# Editing an antibody Fv against a bacterial divalent cation tolerance protein

Target, a bacterial divalent cation tolerance protein: MRTAGLETAAEYCVVIVTTATEAEALSLADHLVAEHLAACVQILPIQSIYRWQGAVHRDPEWQLLIKTPIALFEPVRDRLLALHSYEVPEIIALPIIAGSPAYLNWIKEQTHKPSRG

Starting Fv, with heavy and light chains each numbered sequentially: VH: EVQLQESGPSLVKPSQTLSLTCSVTGDSVTSDYWSWIRKFPGNKLEYMGYITSSGDTYYHPSLKSRISITRDTSKNQYYLQLNSVTTEDTATYYCASFPLDVWGAGTTVTVSS VL: DIVLTQSPATLSVTPGDSVSLSCRASQSVGSFLHWYQQKSHESPRLLIKYISLLESGIPSRFSGSGSGTDFTLSINSVETEDFGMYFCQQSLKLPATFGGGTKLEIK

Here is the predicted structure of the unmutated complex.
Amino acid sequence: MRTAGLETAAEYCVVIVTTATEAEALSLADHLVAEHLAACVQILPIQSIYRWQGAVHRDPEWQLLIKTPIALFEPVRDRLLALHSYEVPEIIALPIIAGSPAYLNWIKEQTHKPSRG
Amino acid sequence: EVQLQESGPSLVKPSQTLSLTCSVTGDSVTSDYWSWIRKFPGNKLEYMGYITSSGDTYYHPSLKSRISITRDTSKNQYYLQLNSVTTEDTATYYCASFPLDVWGAGTTVTVSS
Amino acid sequence: DIVLTQSPATLSVTPGDSVSLSCRASQSVGSFLHWYQQKSHESPRLLIKYISLLESGIPSRFSGSGSGTDFTLSINSVETEDFGMYFCQQSLKLPATFGGGTKLEIK
């Protein structure tokens, strides 16, 4: 529900992280889905252009788009930090402000399996 | 609803192989990862290992030389095999989902001559 | 292996009391700290995952807090059905490990 001048707090997000290799991206994605920390991880080949230590770099990389409840951002971040090959991977979350109800419910179901009863 | 049930012998002699079955209902054994945990007398819990949806396995390092986790997709079951048991393997054995949100009822195994 | 130390080993209380159970990790486990209840003759039941996320169907009198190496399970106004064993568990590093448990018993 929206209030005047404020957005309703989102319940779901896309977490974005980038890896140097496709093998690492697949490994991270496999872990997240297996642990039910993510409903879906999409992997995209990208080109990254950035400034580092006084030079402009251009590198092929792989970007992960991780669909998960916002409540799980910290476990997702902590798992990524534990598994990522570099000490300081960029990990950010983008709120999902809207989605089809069936898809959003599926994210919840895949990341919060019901206990017995 | 996912349900898990352990079955197997309650008594095994030292040096023999302990074999347990976990029957899975409400989900396919190939659609998730599945774990074995045991609880010793004195309430110490030990995570023994898991089998992945693709059939790969992880084993606790202290058990690696004696443990095997396998599955049968046609029966929707997965299995624990622990070789060369001693009285120190006396415990209640649980099968459980990964991550440990659904547990079986547990089966107590005594290793005794 | 990451060692989880639970204290106290036994906690004797009267129904209606509020209590806190401690779990300390030998190294940081990030947010990967979970709490289980095990009543007599039952299997463990997941109560709280990732420090503070209450599992579906668990009463709101249970809560979790902490960070890094120090974690607490709190029960506000203990009820008779709450007596039993409580275990913490970390899942950040393999092998996953459990604490030694706290027995919550009637005074």

Every structure here, and every gain, loss or tie in binding, is computed rather than measured.

## 1. Light S91N

Does light S91N disrupt the predicted association with the target?

No, modelled association is about the same. This CDR-L3 residue hydrogen-bonds to target R79 through its backbone, which asparagine does as readily as serine. The starting design remains the reference, the best design so far, on which each variant is built and judged.

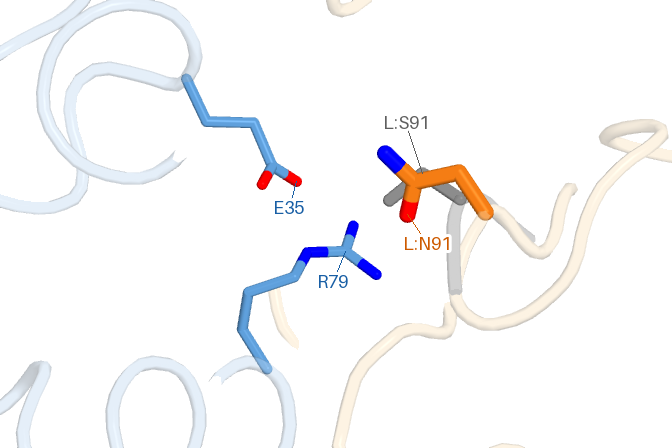
Light S91N near target E35 and R79, with the old side chain gray, the new one orange and target residues blue. Dashes in these pictures mark polar contacts in a single prediction; some don't hold up in repeat predictions, and the text doesn't count them.

## 2. Light S31Q + L54S

Does light S31Q + L54S leave the expected affinity intact?

No, predicted affinity drops. In CDR-L1, S31 hydrogen-bonds to target D78 through both side chain and backbone. Q31 loses these bonds and only rests against target P75, perhaps because it is too long. Light 54, in CDR-L2, has no steady contact either way, so S31Q is the likelier cause. Neither edit is kept.

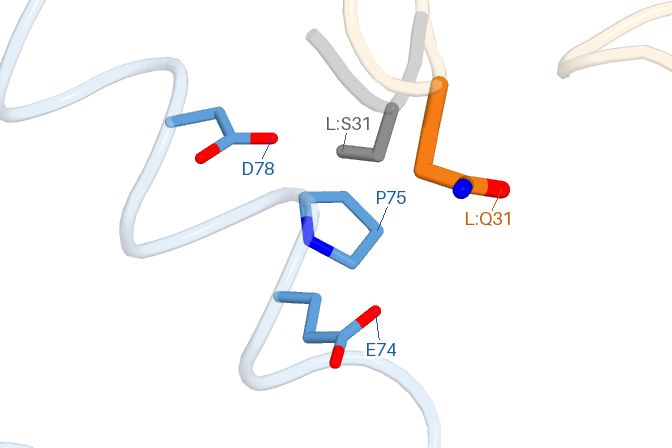
Light S31Q with target E74, P75 and D78.

## 3. Heavy F98W + light S31G

Is heavy F98W + light S31G something I'd regret ordering?

Probably; predicted binding gets far worse, and no reliable pose emerges. Heavy F98, in CDR-H3, lies against target E35, where tryptophan may be too bulky. Glycine removes the light 31 hydroxyl that bonds to target D78. Either could be responsible, and both are dropped.

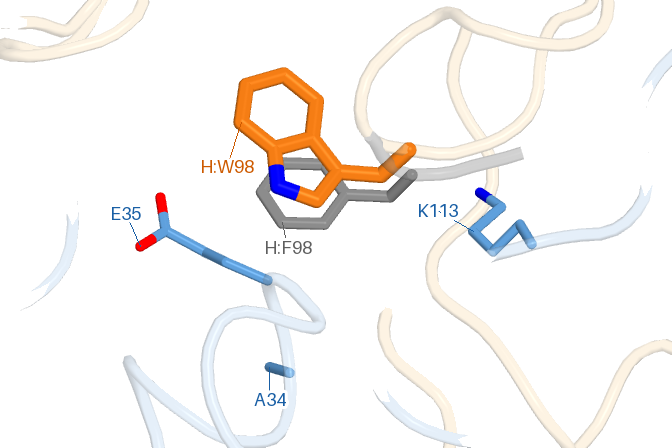
Heavy F98W with target A34, E35 and K113.

## 4. Light F32D + Y50V

Is the light F32D + Y50V variant predicted to bind more strongly?

No, it is expected to bind far more weakly, and its placement is uncertain. In the reference, F32 (CDR-L1) covers target L37, P75, D78 and R79, while Y50 (CDR-L2) covers target L37, L72 and P75. Removing both rings plausibly strips this largely nonpolar patch of its partners, while adding a negative charge near target D78. The reference stands.

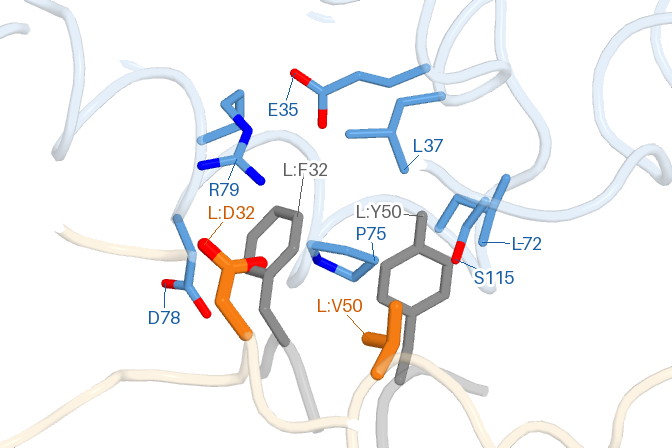
Light F32D + Y50V with target E35, L37, L72, P75, D78 and R79.

## 5. Light F32L + S52K

Does light F32L + S52K disrupt association in the model?

No, predicted association improves. L32 gives up target L37 but stays against P75, D78 and R79, and neighbouring light S31 gains a hydrogen bond to the target E74 backbone. Light 52, in CDR-L2, has no steady contact before or after. The smaller hydrophobe may let CDR-L1 settle better, though a longer-range effect of the lysine is possible. This variant becomes the reference.

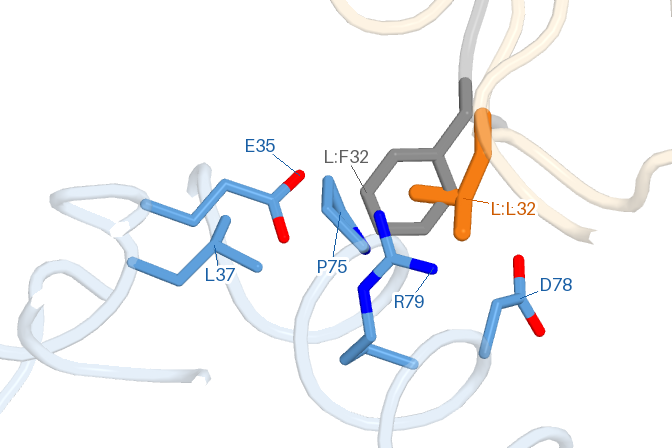
Light F32L with target L37, P75, D78 and R79.

## 6. Heavy D32M

Does heavy D32M leave the predicted affinity intact?

Yes, it is essentially unchanged. In the reference, this CDR-H1 aspartate only grazes target A34 and H36, and methionine grazes just H36. So marginal a contact seems to have little use for the charge. The edit is not kept.

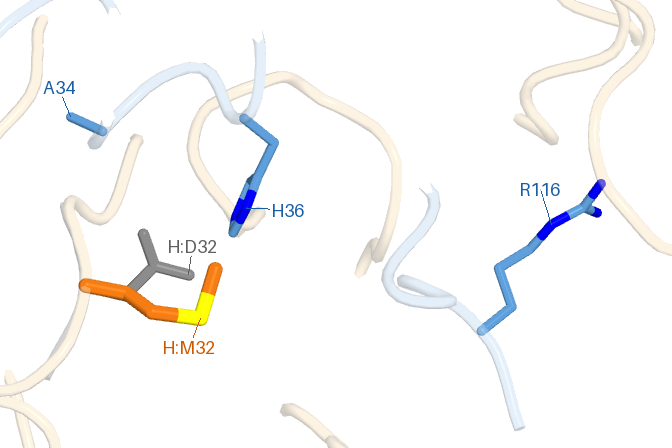
Heavy D32M with target A34, H36 and R116.

## 7. Heavy S97E + light Y50K

Would I regret ordering heavy S97E + light Y50K?

Probably; computed binding is far worse, with no dependable pose. Heavy S97, in CDR-H3, has no steady target contact, but light Y50 hydrogen-bonds to target E35 and lies on L37, L72 and P75. Lysine is a poor substitute for that broad ring, although the new glutamate could also disturb CDR-H3. Both are discarded.

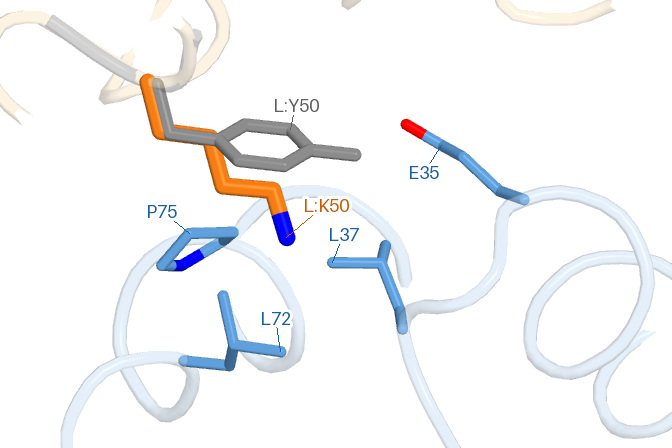
Light Y50K, with the variant laid onto the earlier design's pose, near target E35, L37, L72 and P75.

## 8. Light S91R

Is the light S91R variant predicted to bind more strongly?

No, it appears comparable. The backbone bond to target R79 survives, but the side-chain bond that serine makes in this reference gives way to two positive charges close together. New contacts from heavy Y33, F98 and P99 to target D30, H31 and H36, respectively, may compensate. Serine stays.

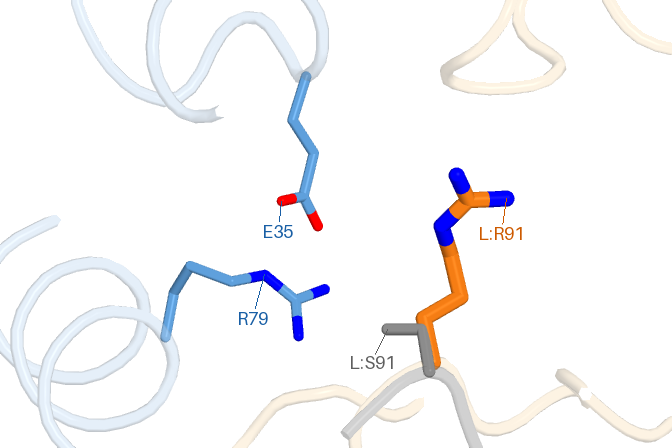
Light S91R with target E35 and R79.

## 9. Light S31T + Y50N

Does light S31T + Y50N disrupt the modelled association?

Yes, it is predicted to weaken. T31 preserves serine's hydrogen bonds to target E74 and D78. N50, however, touches only target P75, losing L37, L72 and the bond to E35. The contacts point to the missing ring, though the pair alone cannot establish that. The reference is unchanged.

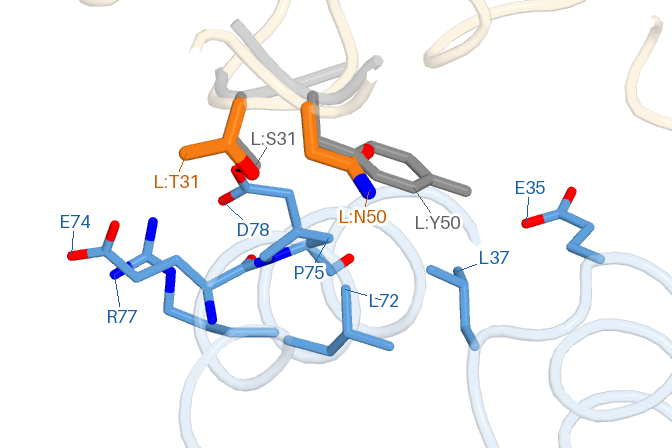
Light S31T + Y50N with target E35, L37, L72, E74, P75 and D78.

## 10. Light L32E

Does light L32E leave the expected affinity intact?

No, predicted affinity falls sharply, and the complex cannot be placed with confidence. Leucine sits against target P75, D78 and R79. Glutamate might seem a partner for R79, but burying a charge beside P75 and the acidic D78 probably costs more. L32 stays.

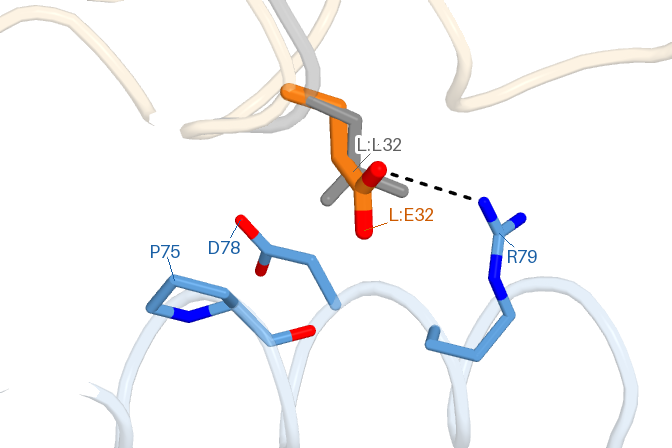
Light L32E with target P75, D78 and R79.

## 11. Light S31T

Is light S31T by itself an order I'd regret?

No, it improves predicted binding. Threonine retains the hydrogen bonds to target D78 while losing contact with E74, and heavy F98 picks up target H31. These shifts do not clearly explain the gain; the branched side chain may steady the loop. The result also implicates Y50N in variant 9. T31 joins the reference.

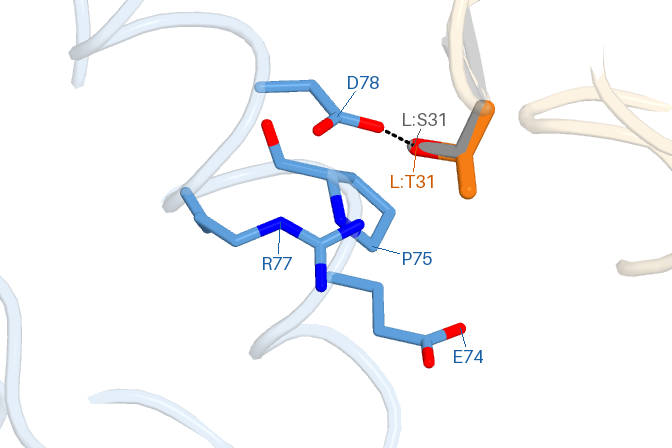
Light S31T with target E74, P75, R77 and D78.

## 12. Light Y50I

Is the light Y50I variant predicted to bind more strongly?

No, it appears to bind more weakly. Isoleucine keeps target P75 but loses L37 and the hydrogen bond to E35. New heavy-chain contacts with target D30 and H31 do not make up for this. Hydrophobicity alone seems insufficient without tyrosine's reach and hydroxyl, so Y50 stays.

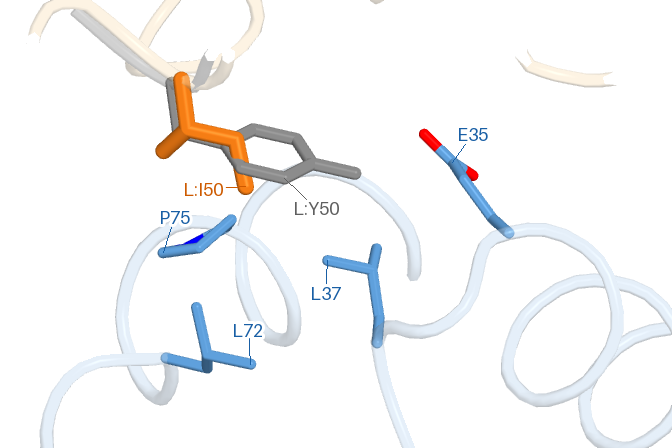
Light Y50I with target E35, L37, L72 and P75.

## 13. Heavy Y33L + light L32Q

Does heavy Y33L + light L32Q disrupt the computed association?

Yes, predicted association suffers. Heavy Y33, in CDR-H1, lies against target H31 and A34 and bonds to the H31 backbone, whereas leucine makes no steady contact. Light Q32 gains a bond to the target P75 backbone but loses D78 and R79. Both sites lose packing, so the blame cannot be divided. Neither edit is kept.

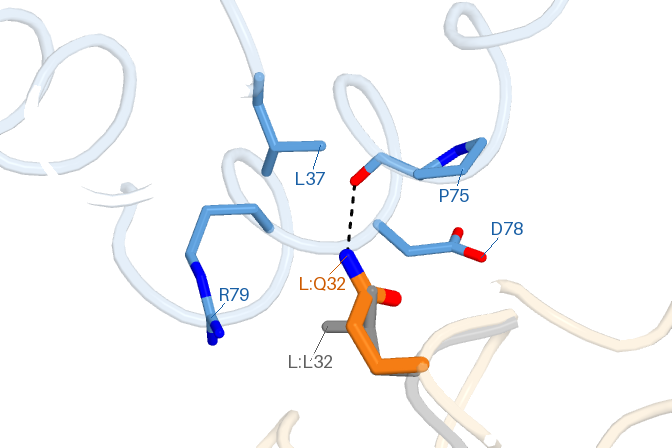
Light L32Q with target L37, P75, D78 and R79.

## 14. Heavy Y33W

Does heavy Y33W leave the modelled affinity intact?

Predicted affinity actually increases. Tryptophan gives up the bond to the target H31 backbone but spans D30, H31 and A34, and heavy D101 gains a salt bridge to target R116. Broader coverage of this helix seems worth more than the lost bond. W33 enters the reference.

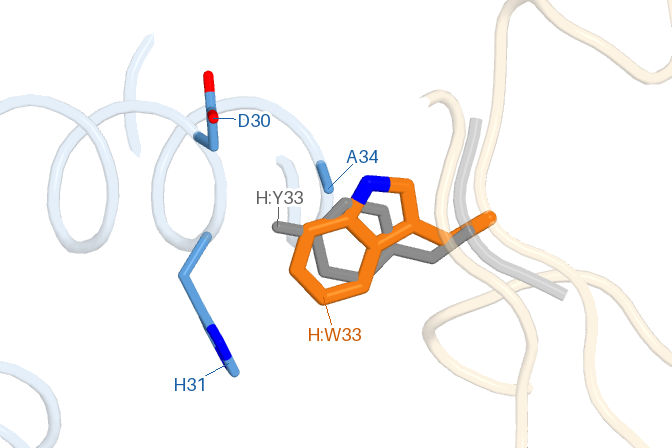
Heavy Y33W with target D30, H31 and A34.

## 15. Light T31K

Would I regret ordering light T31K?

Probably; predicted binding gets worse. Lysine forms a salt bridge with target E74 and keeps the backbone bond to D78, but loses the side-chain bond to D78. An exposed, flexible ion pair is apparently a poor trade for that short hydroxyl contact. T31 stays.

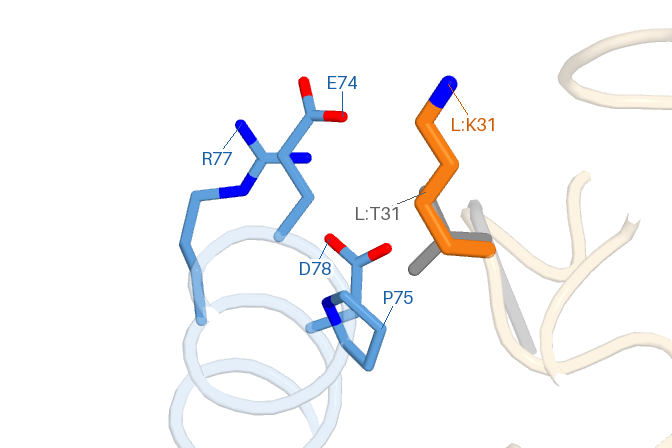
Light T31K with target E74, P75, R77 and D78.

## 16. Heavy F98Y

Is the heavy F98Y variant predicted to bind more strongly?

No, it appears comparable. The ring still rests on target E35, though it loses A34, and the added hydroxyl finds no hydrogen-bond partner on the target. F98 is retained.

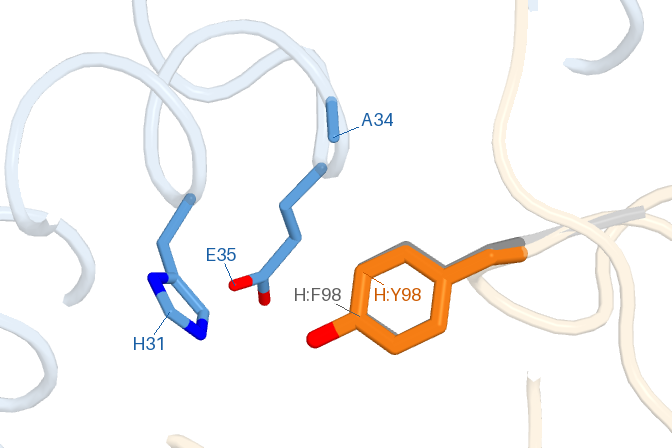
Heavy F98Y with target H31, A34 and E35.

## 17. Light L32Y + L92F

Does light L32Y + L92F disrupt the predicted association?

Yes, severely in the model. Y32 adds target L37 and bonds to the backbones of P75 and R79. In CDR-L3, F92 keeps target A82 and adds a backbone bond to R79. These local gains do not explain the drop. Elsewhere, light Y50 loses its bond to target E35, and heavy V2 and D101 release target R116, so the added bulk may shift the whole Fv. Both edits are rejected.

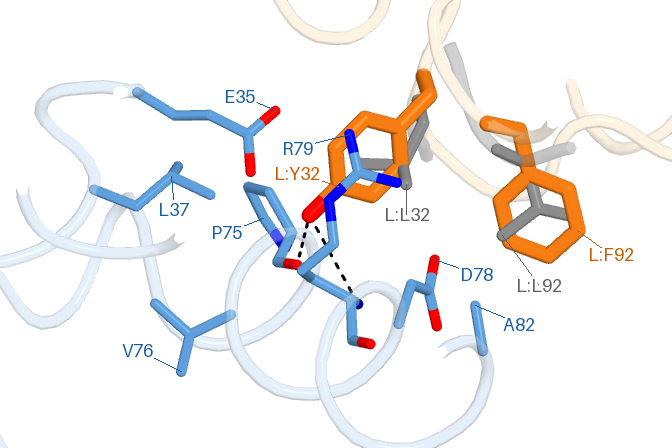
Light L32Y + L92F with target L37, P75, D78, R79 and A82.

## What this target wants from a binder

The best design is variant 14, which carries heavy Y33W and light S31T + F32L + S52K and is predicted to bind far better than the start.

Final sequences: VH: EVQLQESGPSLVKPSQTLSLTCSVTGDSVTSDWWSWIRKFPGNKLEYMGYITSSGDTYYHPSLKSRISITRDTSKNQYYLQLNSVTTEDTATYYCASFPLDVWGAGTTVTVSS VL: DIVLTQSPATLSVTPGDSVSLSCRASQSVGTLLHWYQQKSHESPRLLIKYIKLLESGIPSRFSGSGSGTDFTLSINSVETEDFGMYFCQQSLKLPATFGGGTKLEIK

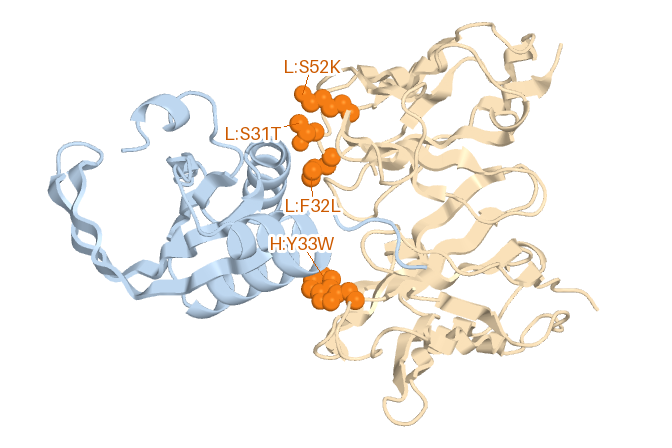
The final complex, with the target pale blue, the binder pale orange and side chains that differ from the start as orange spheres.

On the light chain, the predictions favor a small hydroxyl side chain at 31, preferably threonine, bonding to target D78. They favor a nonpolar residue at 32 against target P75, D78 and R79, with leucine doing best, although it arrived together with K52. At 50 they favor tyrosine, which covers target L37, L72 and P75 while bonding to E35. Light 91 is tolerant, probably because its backbone holds target R79.

On the heavy chain, they favor tryptophan at 33 across target D30, H31 and A34, and phenylalanine or tyrosine at 98 against target E35. Heavy V2, S97, D101 and V102 gather around target R116, though none is tested alone.

The predictions argue against long side chains at light 31, acids at light 32, losing the ring at light 50, and enlarging light 32 and 92 together, even when the change adds contacts.